Researcher: The binder covers a largely nonpolar patch of helix and loop, edged with charged residues, on a winged helix-turn-helix transcriptional regulator from a Spirochaetales bacterium.

The target is: MIDNESSELLLAAKLFRILGNPTRLAIVRALYERSWCVCELAEQLSLNKSATSKHLSSLKSVGIIDMQREGTRVNCSLIMPCVMEMMSCAIEEPASEGEEYA

The starting 91-residue minibinder is: DERLENMSLDQLENKFRRLLERIKAEFPEEFEPENESGESALERAFNRAIILARVARALGFRRMARRMLISQYRWLQRRRAELRARRAAQQ

Predicted starting complex, target first:
């Protein structure tokens, strides 16, 4: 369990640790609907910009989001939408409220 | 591709890998390594999605693993369409 199969489990565990934060889950949920600049996300979540940037950096480090400069703003987009399927399963709202992505 | 929901997990992984390879050949500039990682953002997301789906499958969550792969594949298809539209606008 420590070598090749454990490297997949270690990676998965890191992803779960990063997603195991309600603020970062809220960021992922917001980005699932559309891209946002950093300032918009901070305002939407009632967070200061520094705290928001730290959360975004954590999400980027594991490949969940991308951040790109567009003019004077830094735009954030979700590039791993598959994590939303995990969230839907954890909430146990498979068909009534949670969006089935089809 | 409406037939995605009837594919096995192995078929979905292969279809997903082939799509990524085609996009990389068509838009190599989107696959420039990030300074810190050595992997491009799209490759990291792809590899991580595959691993998460395999872990979910191994834990008995086959339906979730399928949904994860399909969601990621459809996102990648949309990304390719966006890249093609951007290129067409540039001529």
């Amino acid at each position: 369990m420590i070598d090749n199969e454990s490297s997949e489990l270690l990676l998965a565990a890191k992803l779960f640790r990063i997603l195991g934060n309600p603020t970062r889950l809220a960021i992922v949920r917001a980005l699932y609907e559309r891209s946002w600049c950093v300032c918009e996300l901070a305002e939407q979540l009632s967070l200061n910009k520094s705290a928001t940037s730290k959360h975004l950096s954590s999400l980027k480090s594991v490949g969940i989001i991308d951040m790109q400069r567009e003019g004077t703003r830094v735009n954030c987009s979700l590039i791993m939408p598959c994590v939303m399927e995990m969230m839907s399963c954890a909430i146990e709202e498979p068909a009534s409220e949670g969006e089935e992505y089809a | 591709d409406e037939r995605l929901e009837n594919m096995s997990l192995d078929q979905l992984e292969n279809k997903f890998r082939r799509l990524l390879e085609r996009i990389k050949a068509e838009f190599p500039e989107e696959f420039e390594p990030e300074n810190e990682s050595g992997e491009s953002a799209l490759e990291r997301a792809f590899n991580r999605a595959i691993i998460l789906a395999r872990v979910a499958r191994a834990l008995g969550f086959r339906r979730m693993a399928r949904r994860m792969l399909i969601s990621q594949y459809r996102w990648l298809q949309r990304r390719r369409a966006e890249l093609r539209a951007r290129r067409a606008a540039q001529q």

How are variants judged?

Modeller: Each is compared with the parent sequence, the best design so far. Structures and binding outcomes alike are computed predictions, not measurements.

Researcher: Is R67A+Q72N likely to strengthen binding?

Modeller: No, it is predicted to weaken it. In binder helix 3, R67 rests against target E85, while Q72 hydrogen-bonds to the target backbone at I79 and C82. The variant has no reliable pose, but its shorter side chains may fail to reach these partners.

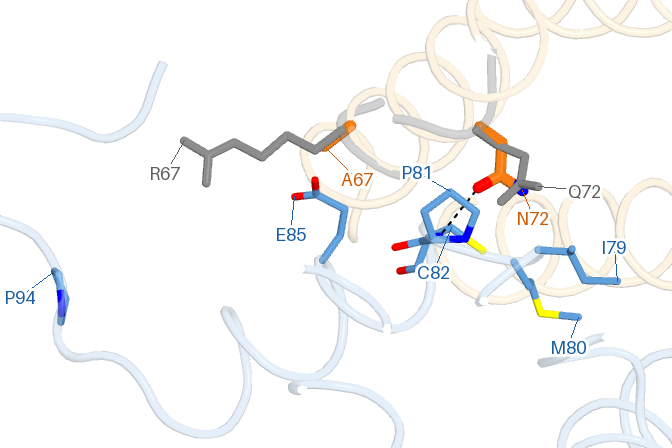
R67A+Q72N near target I79, C82 and E85, with old side chains gray, new ones orange and target residues blue. The close-ups each come from a single predicted structure, whose polar contacts are dashed; a bond that most other predictions lack is treated as absent in the text.

Researcher: Should I prioritize A41R+M64R?

Modeller: No, predicted binding falls. Binder A41, in helix 2, only grazes target D66 and I79, whereas M64, in helix 3, meets target M86 and C89. Placement becomes uncertain, perhaps because charge suits that nonpolar spot poorly.

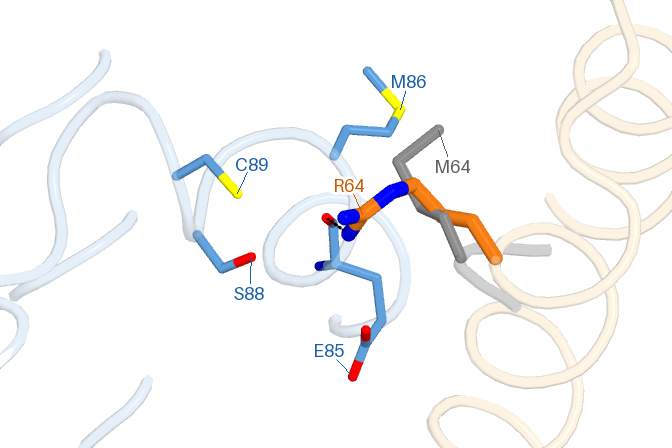
M64R beside target E85, M86, S88 and C89.

Researcher: Does R48H+M68L outperform the parent sequence?

Modeller: No, predicted performance is on par, so the parent stays. At binder position 48, histidine keeps target M80, trades L15 for L11 and hydrogen-bonds to the V62 backbone. Binder L68 retains target C82 but loses methionine's contacts with E85 and M86. Gains and losses may cancel.

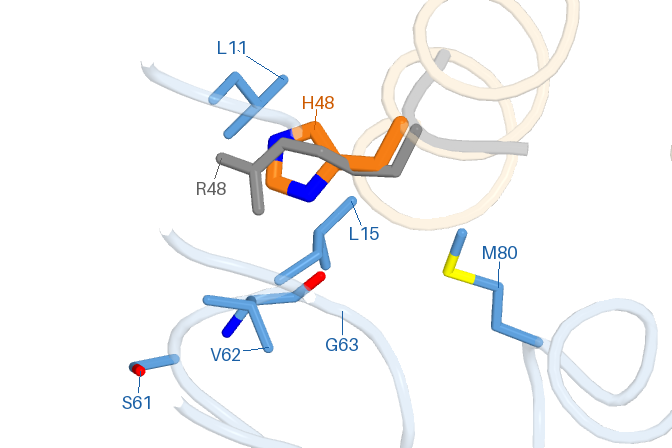
R48H among target L11, L15, V62 and M80.

Researcher: What does R48A+A56F do to target engagement?

Modeller: Predicted engagement is far stronger, and this becomes the parent sequence. In binder helix 2, A48 keeps arginine's contacts with target L15 and M80, while F56 reaches target M86 where alanine had no steady partner. Removing charge from a greasy surface and adding a ring could both help; their contributions are not separated.

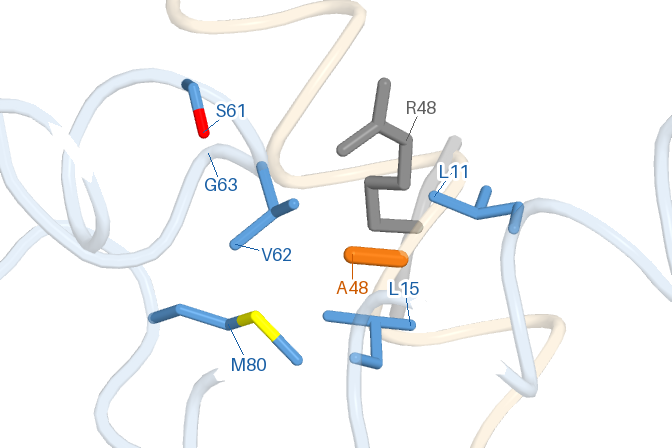
R48A among target L11, L15, V62 and M80.

Researcher: Is A45Q+F56Y likely to improve binding?

Modeller: No, expect much weaker binding. Binder A45 sits against target I79, and F56 against target M86. No convincing complex emerges; glutamine may crowd the first site, or tyrosine's hydroxyl may be costly to bury at the second.

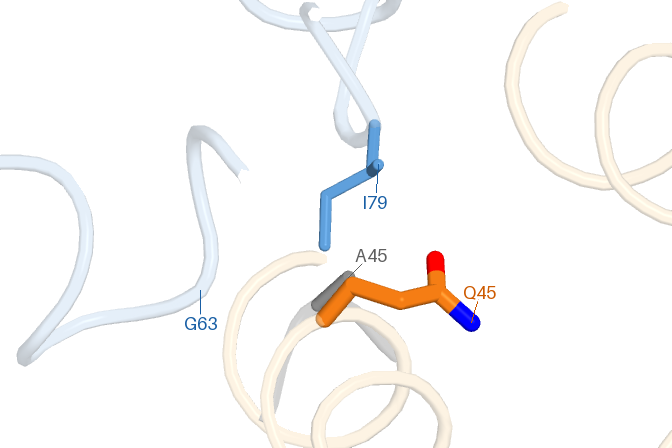
A45Q beside target G63 and I79.

Researcher: Does A48E+R67Q deserve priority?

Modeller: No, modelled binding drops sharply. Binder E48 exchanges target L15 for L11 and stays against M80, putting a carboxylate among nonpolar groups. Binder Q67 loses arginine's salt bridge to target E85. Either could hurt.

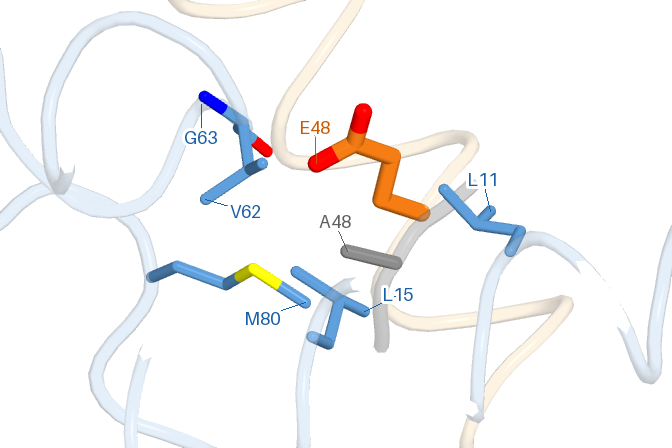
A48E among target L11, L15 and M80.

Researcher: Is it fair to say R44S+R67K beats the parent sequence?

Modeller: No, it is predicted to underperform. Binder R44 hydrogen-bonds to the backbone of target K60, whereas serine merely brushes target V62 and G63. Binder K67 stays positive but loses the bridge to target E85, suggesting that arginine's reach and shape matter.

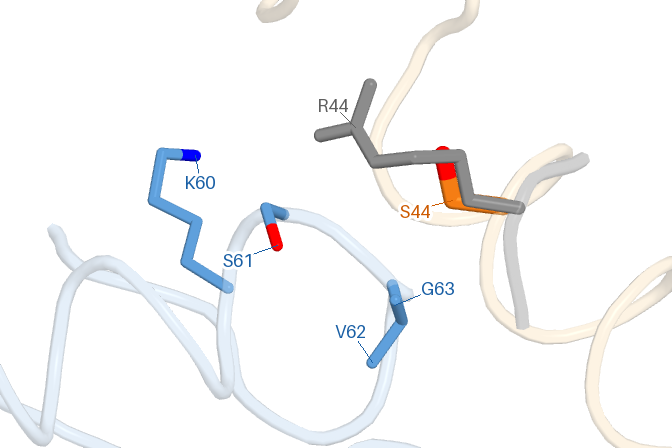
R44S beside target K60, S61, V62 and G63.

Researcher: Predict the consequence of R63Q+M68W.

Modeller: Engagement is expected to be far weaker, with no dependable pose. In helix 3, binder R63 pairs with target E100, and M68 touches target C82. Glutamine removes the charge, and tryptophan may be too bulky to replace flexible methionine.

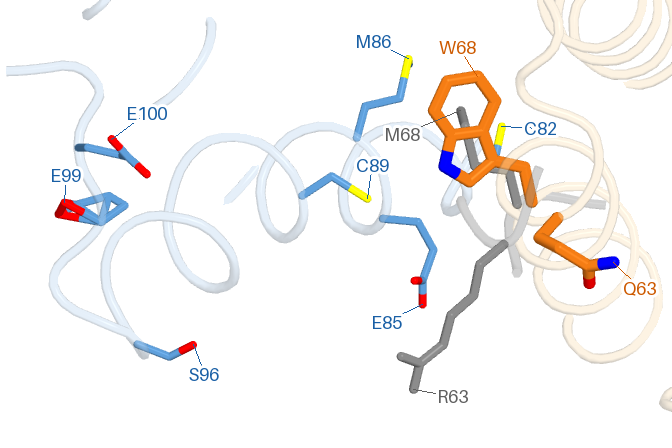
R63Q+M68W with target C82, E85, M86 and E100.

Researcher: Is A53I+F56W likely to strengthen binding?

Modeller: Yes, predicted binding improves, and both changes enter the parent sequence. Binder position 53 has no steady target contact before or after. W56 meets target M86 as phenylalanine did, perhaps covering it better, while binder R54 loses its salt bridge to target E8. The contacts alone do not explain the gain.

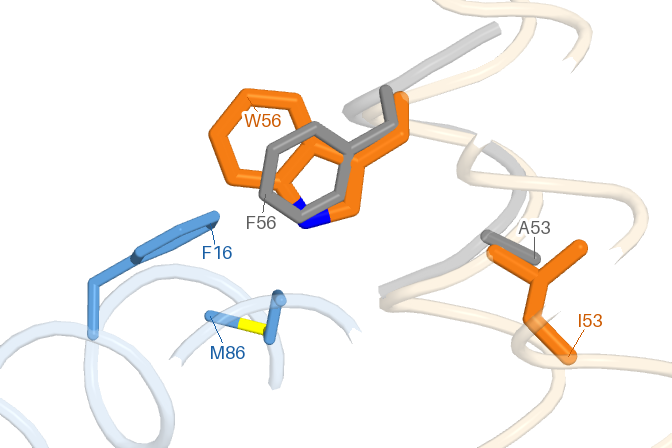
A53I+F56W with target F16 and M86.

Researcher: Should I put S71N+Q72L forward for making?

Modeller: No, computed binding falls steeply, and the binder cannot be placed reliably. Binder S71 lies against target E85, where asparagine adds bulk. Leucine's side chain cannot replace the hydrogen bonds from binder Q72 to the target backbone, a plausible cause.

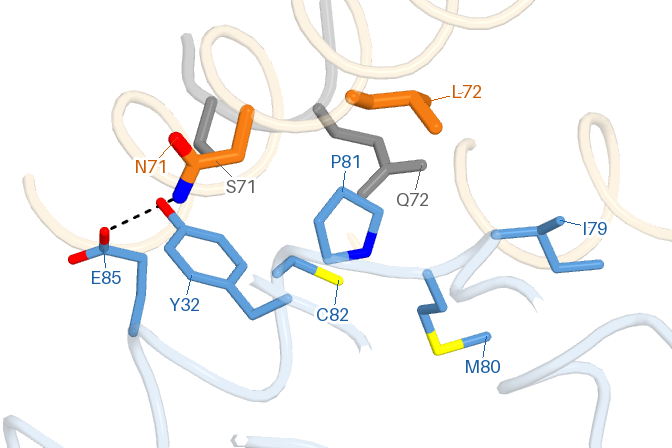
S71N+Q72L near target I79, P81, C82 and E85.

Researcher: Does A48P+A49L outperform the parent sequence?

Modeller: No, it is predicted to do far worse, without a settled pose. Both binder alanines lie against target M80, and A48 also meets target L15. Proline may distort helix 2, and leucine may obstruct its close approach.

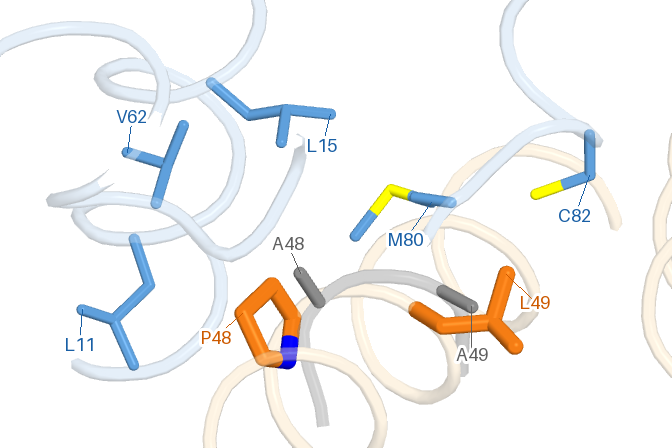
A48P+A49L near target L15, M80 and C82.

Researcher: How does Q72V+W75A affect engagement?

Modeller: It weakens greatly in the prediction. Binder Q72 and W75 both contact the target loop around I79 and P81. The new arrangement is uncertain, but losing the amide's hydrogen bonds and the broad ring probably loosens that hold.

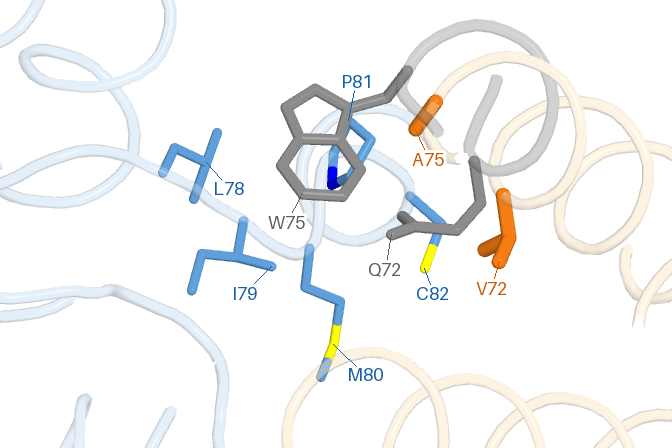
Q72V+W75A along target L78 through C82.

Researcher: Is R67F+M68F likely to tighten binding?

Modeller: No, modelled binding is much weaker, with no trustworthy pose. Phenylalanine cannot replace binder R67's salt bridge to target E85, and a rigid ring may fit poorly where binder M68 nestles against target C82, E85 and M86.

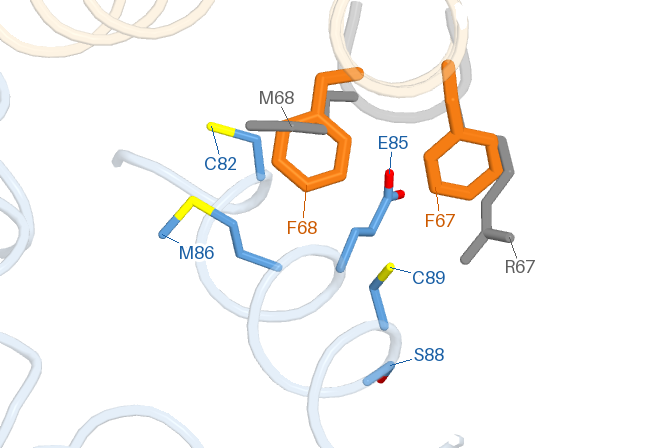
R67F+M68F beside target C82, E85 and M86.

Researcher: Should I prioritize E34R+L52F?

Modeller: No, predicted binding falls a long way. Binder loop residue E34 pairs with target K60, while arginine finds no steady partner. Binder F52 keeps leucine's contacts with target L15, F16 and M80 and adds L19, V83 and M86. Those additions may reflect crowding, or fail to repay the lost salt bridge.

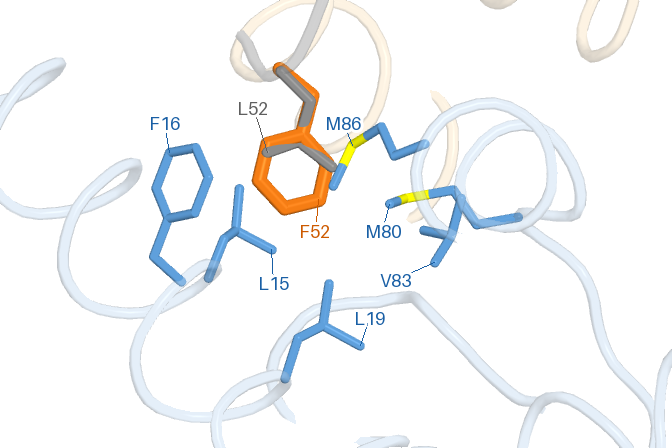
L52F among target L15, F16, L19, M80, V83 and M86.

Researcher: Does A49G+S71A beat the parent sequence?

Modeller: No, it is expected to underperform. Binder A71 touches target E85 as serine did, but G49 only skims target M80, which alanine pressed against. Losing that methyl group may cost both packing and helix stability.

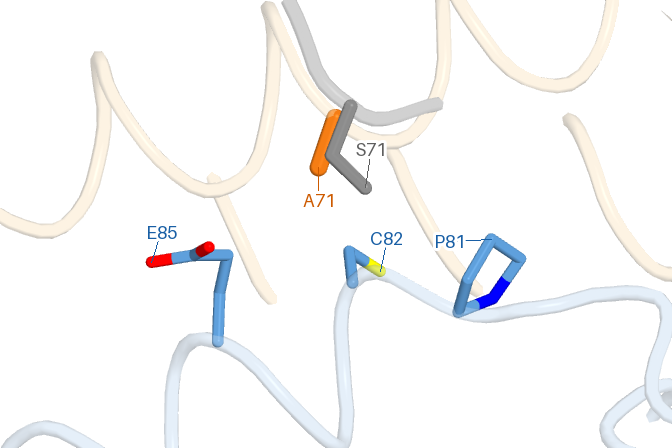
S71A beside target P81, C82 and E85.

Researcher: What do you predict for A45R+A49F?

Modeller: Expect far weaker engagement. The binder alanines fit against target I79 and M80, respectively. No credible pose remains, possibly because large replacements hold helix 2 away from that loop.

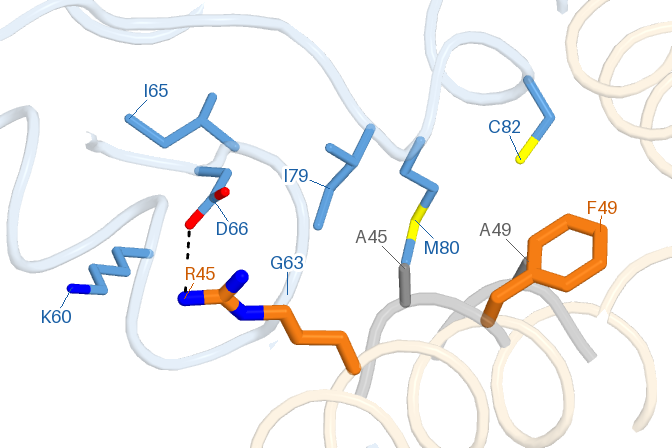
A45R+A49F near target G63, D66, I79 and M80.

Researcher: Is A48G+I53T likely to strengthen binding?

Modeller: No, it is predicted to be neutral, so the parent stays. Binder G48 retains only faint contact with target L15 and M80, and position 53 still has no steady partner. Binder R54 regains its bridge to target E8, which may compensate.

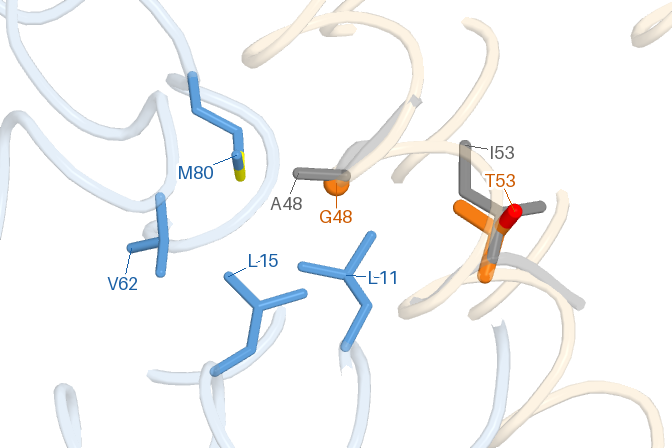
A48G+I53T with target L11, L15, V62 and M80.

Researcher: Is A41R+A48F worth prioritizing?

Modeller: No, computed binding drops heavily, leaving the pose unresolved. Binder A41 hardly reaches target D66 and I79, while A48 lies against target L15 and M80. A rigid ring may not fit there, though the added arginine could also contribute.

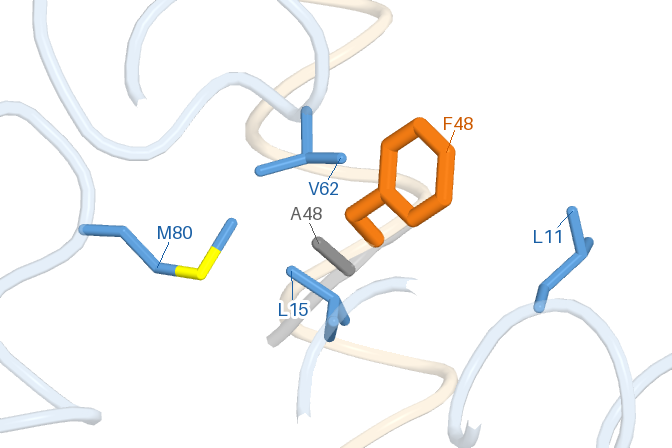
A48F among target L11, L15, V62 and M80.

Researcher: Does A45S+L52R outperform the parent sequence?

Modeller: No, it is predicted to fall far behind, with no clear placement. Serine adds polarity where binder A45 meets target I79, and arginine brings charge where binder L52 meets target L15, F16 and M80. Burying either is probably unfavorable.

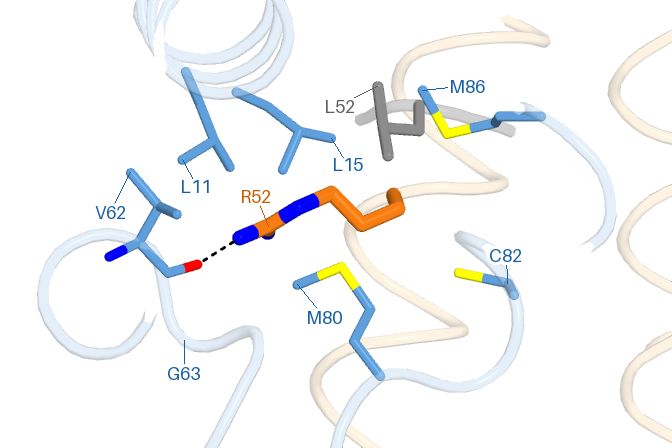
L52R near target L15, M80 and M86.

Researcher: Which design comes out best overall?

Modeller: The one carrying R48A+A53I+A56W relative to the start. Its predicted binding is far better, and its interface is modelled confidently.

Its sequence is: DERLENMSLDQLENKFRRLLERIKAEFPEEFEPENESGESALERAFNAAIILIRVWRALGFRRMARRMLISQYRWLQRRRAELRARRAAQQ

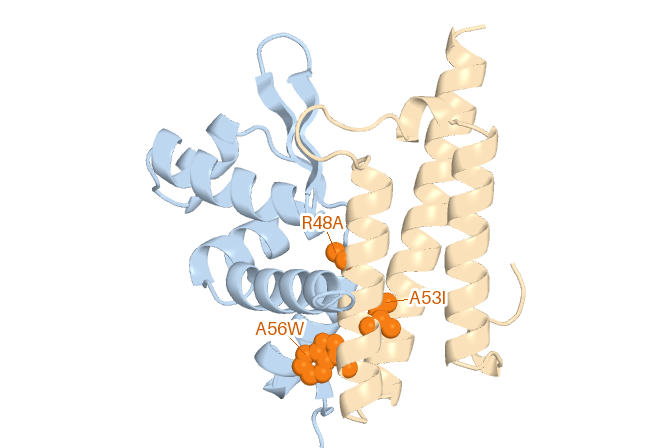
The whole final complex, with the target pale blue, the binder pale orange and side chains that differ from the start as orange spheres.

Researcher: What does this target want from a binder?

Modeller: Because changes come in pairs, individual preferences are inferences. Along binder helix 2, the predictions favor alanines at 45, 48 and 49 against target I79, L15 and M80, with glycine apparently tolerated at 48. They favor leucine at 52 against target L15, F16 and M80, and an aromatic at 56 against target M86, with tryptophan in the best design.

In binder helix 3, they favor flexible M64 and M68 against the target helix bearing M86, Q72 for hydrogen bonds to the target backbone, and W75 over target I79 and P81. Around the edge, they favor keeping binder E34 and R44 with target K60, and binder R67 with target E85.

They disfavor bulk or proline at the close-fitting alanines, charge within the nonpolar patch, large rings at binder position 68, and changes that give up the polar contacts of binder E34, R44, R67 or Q72.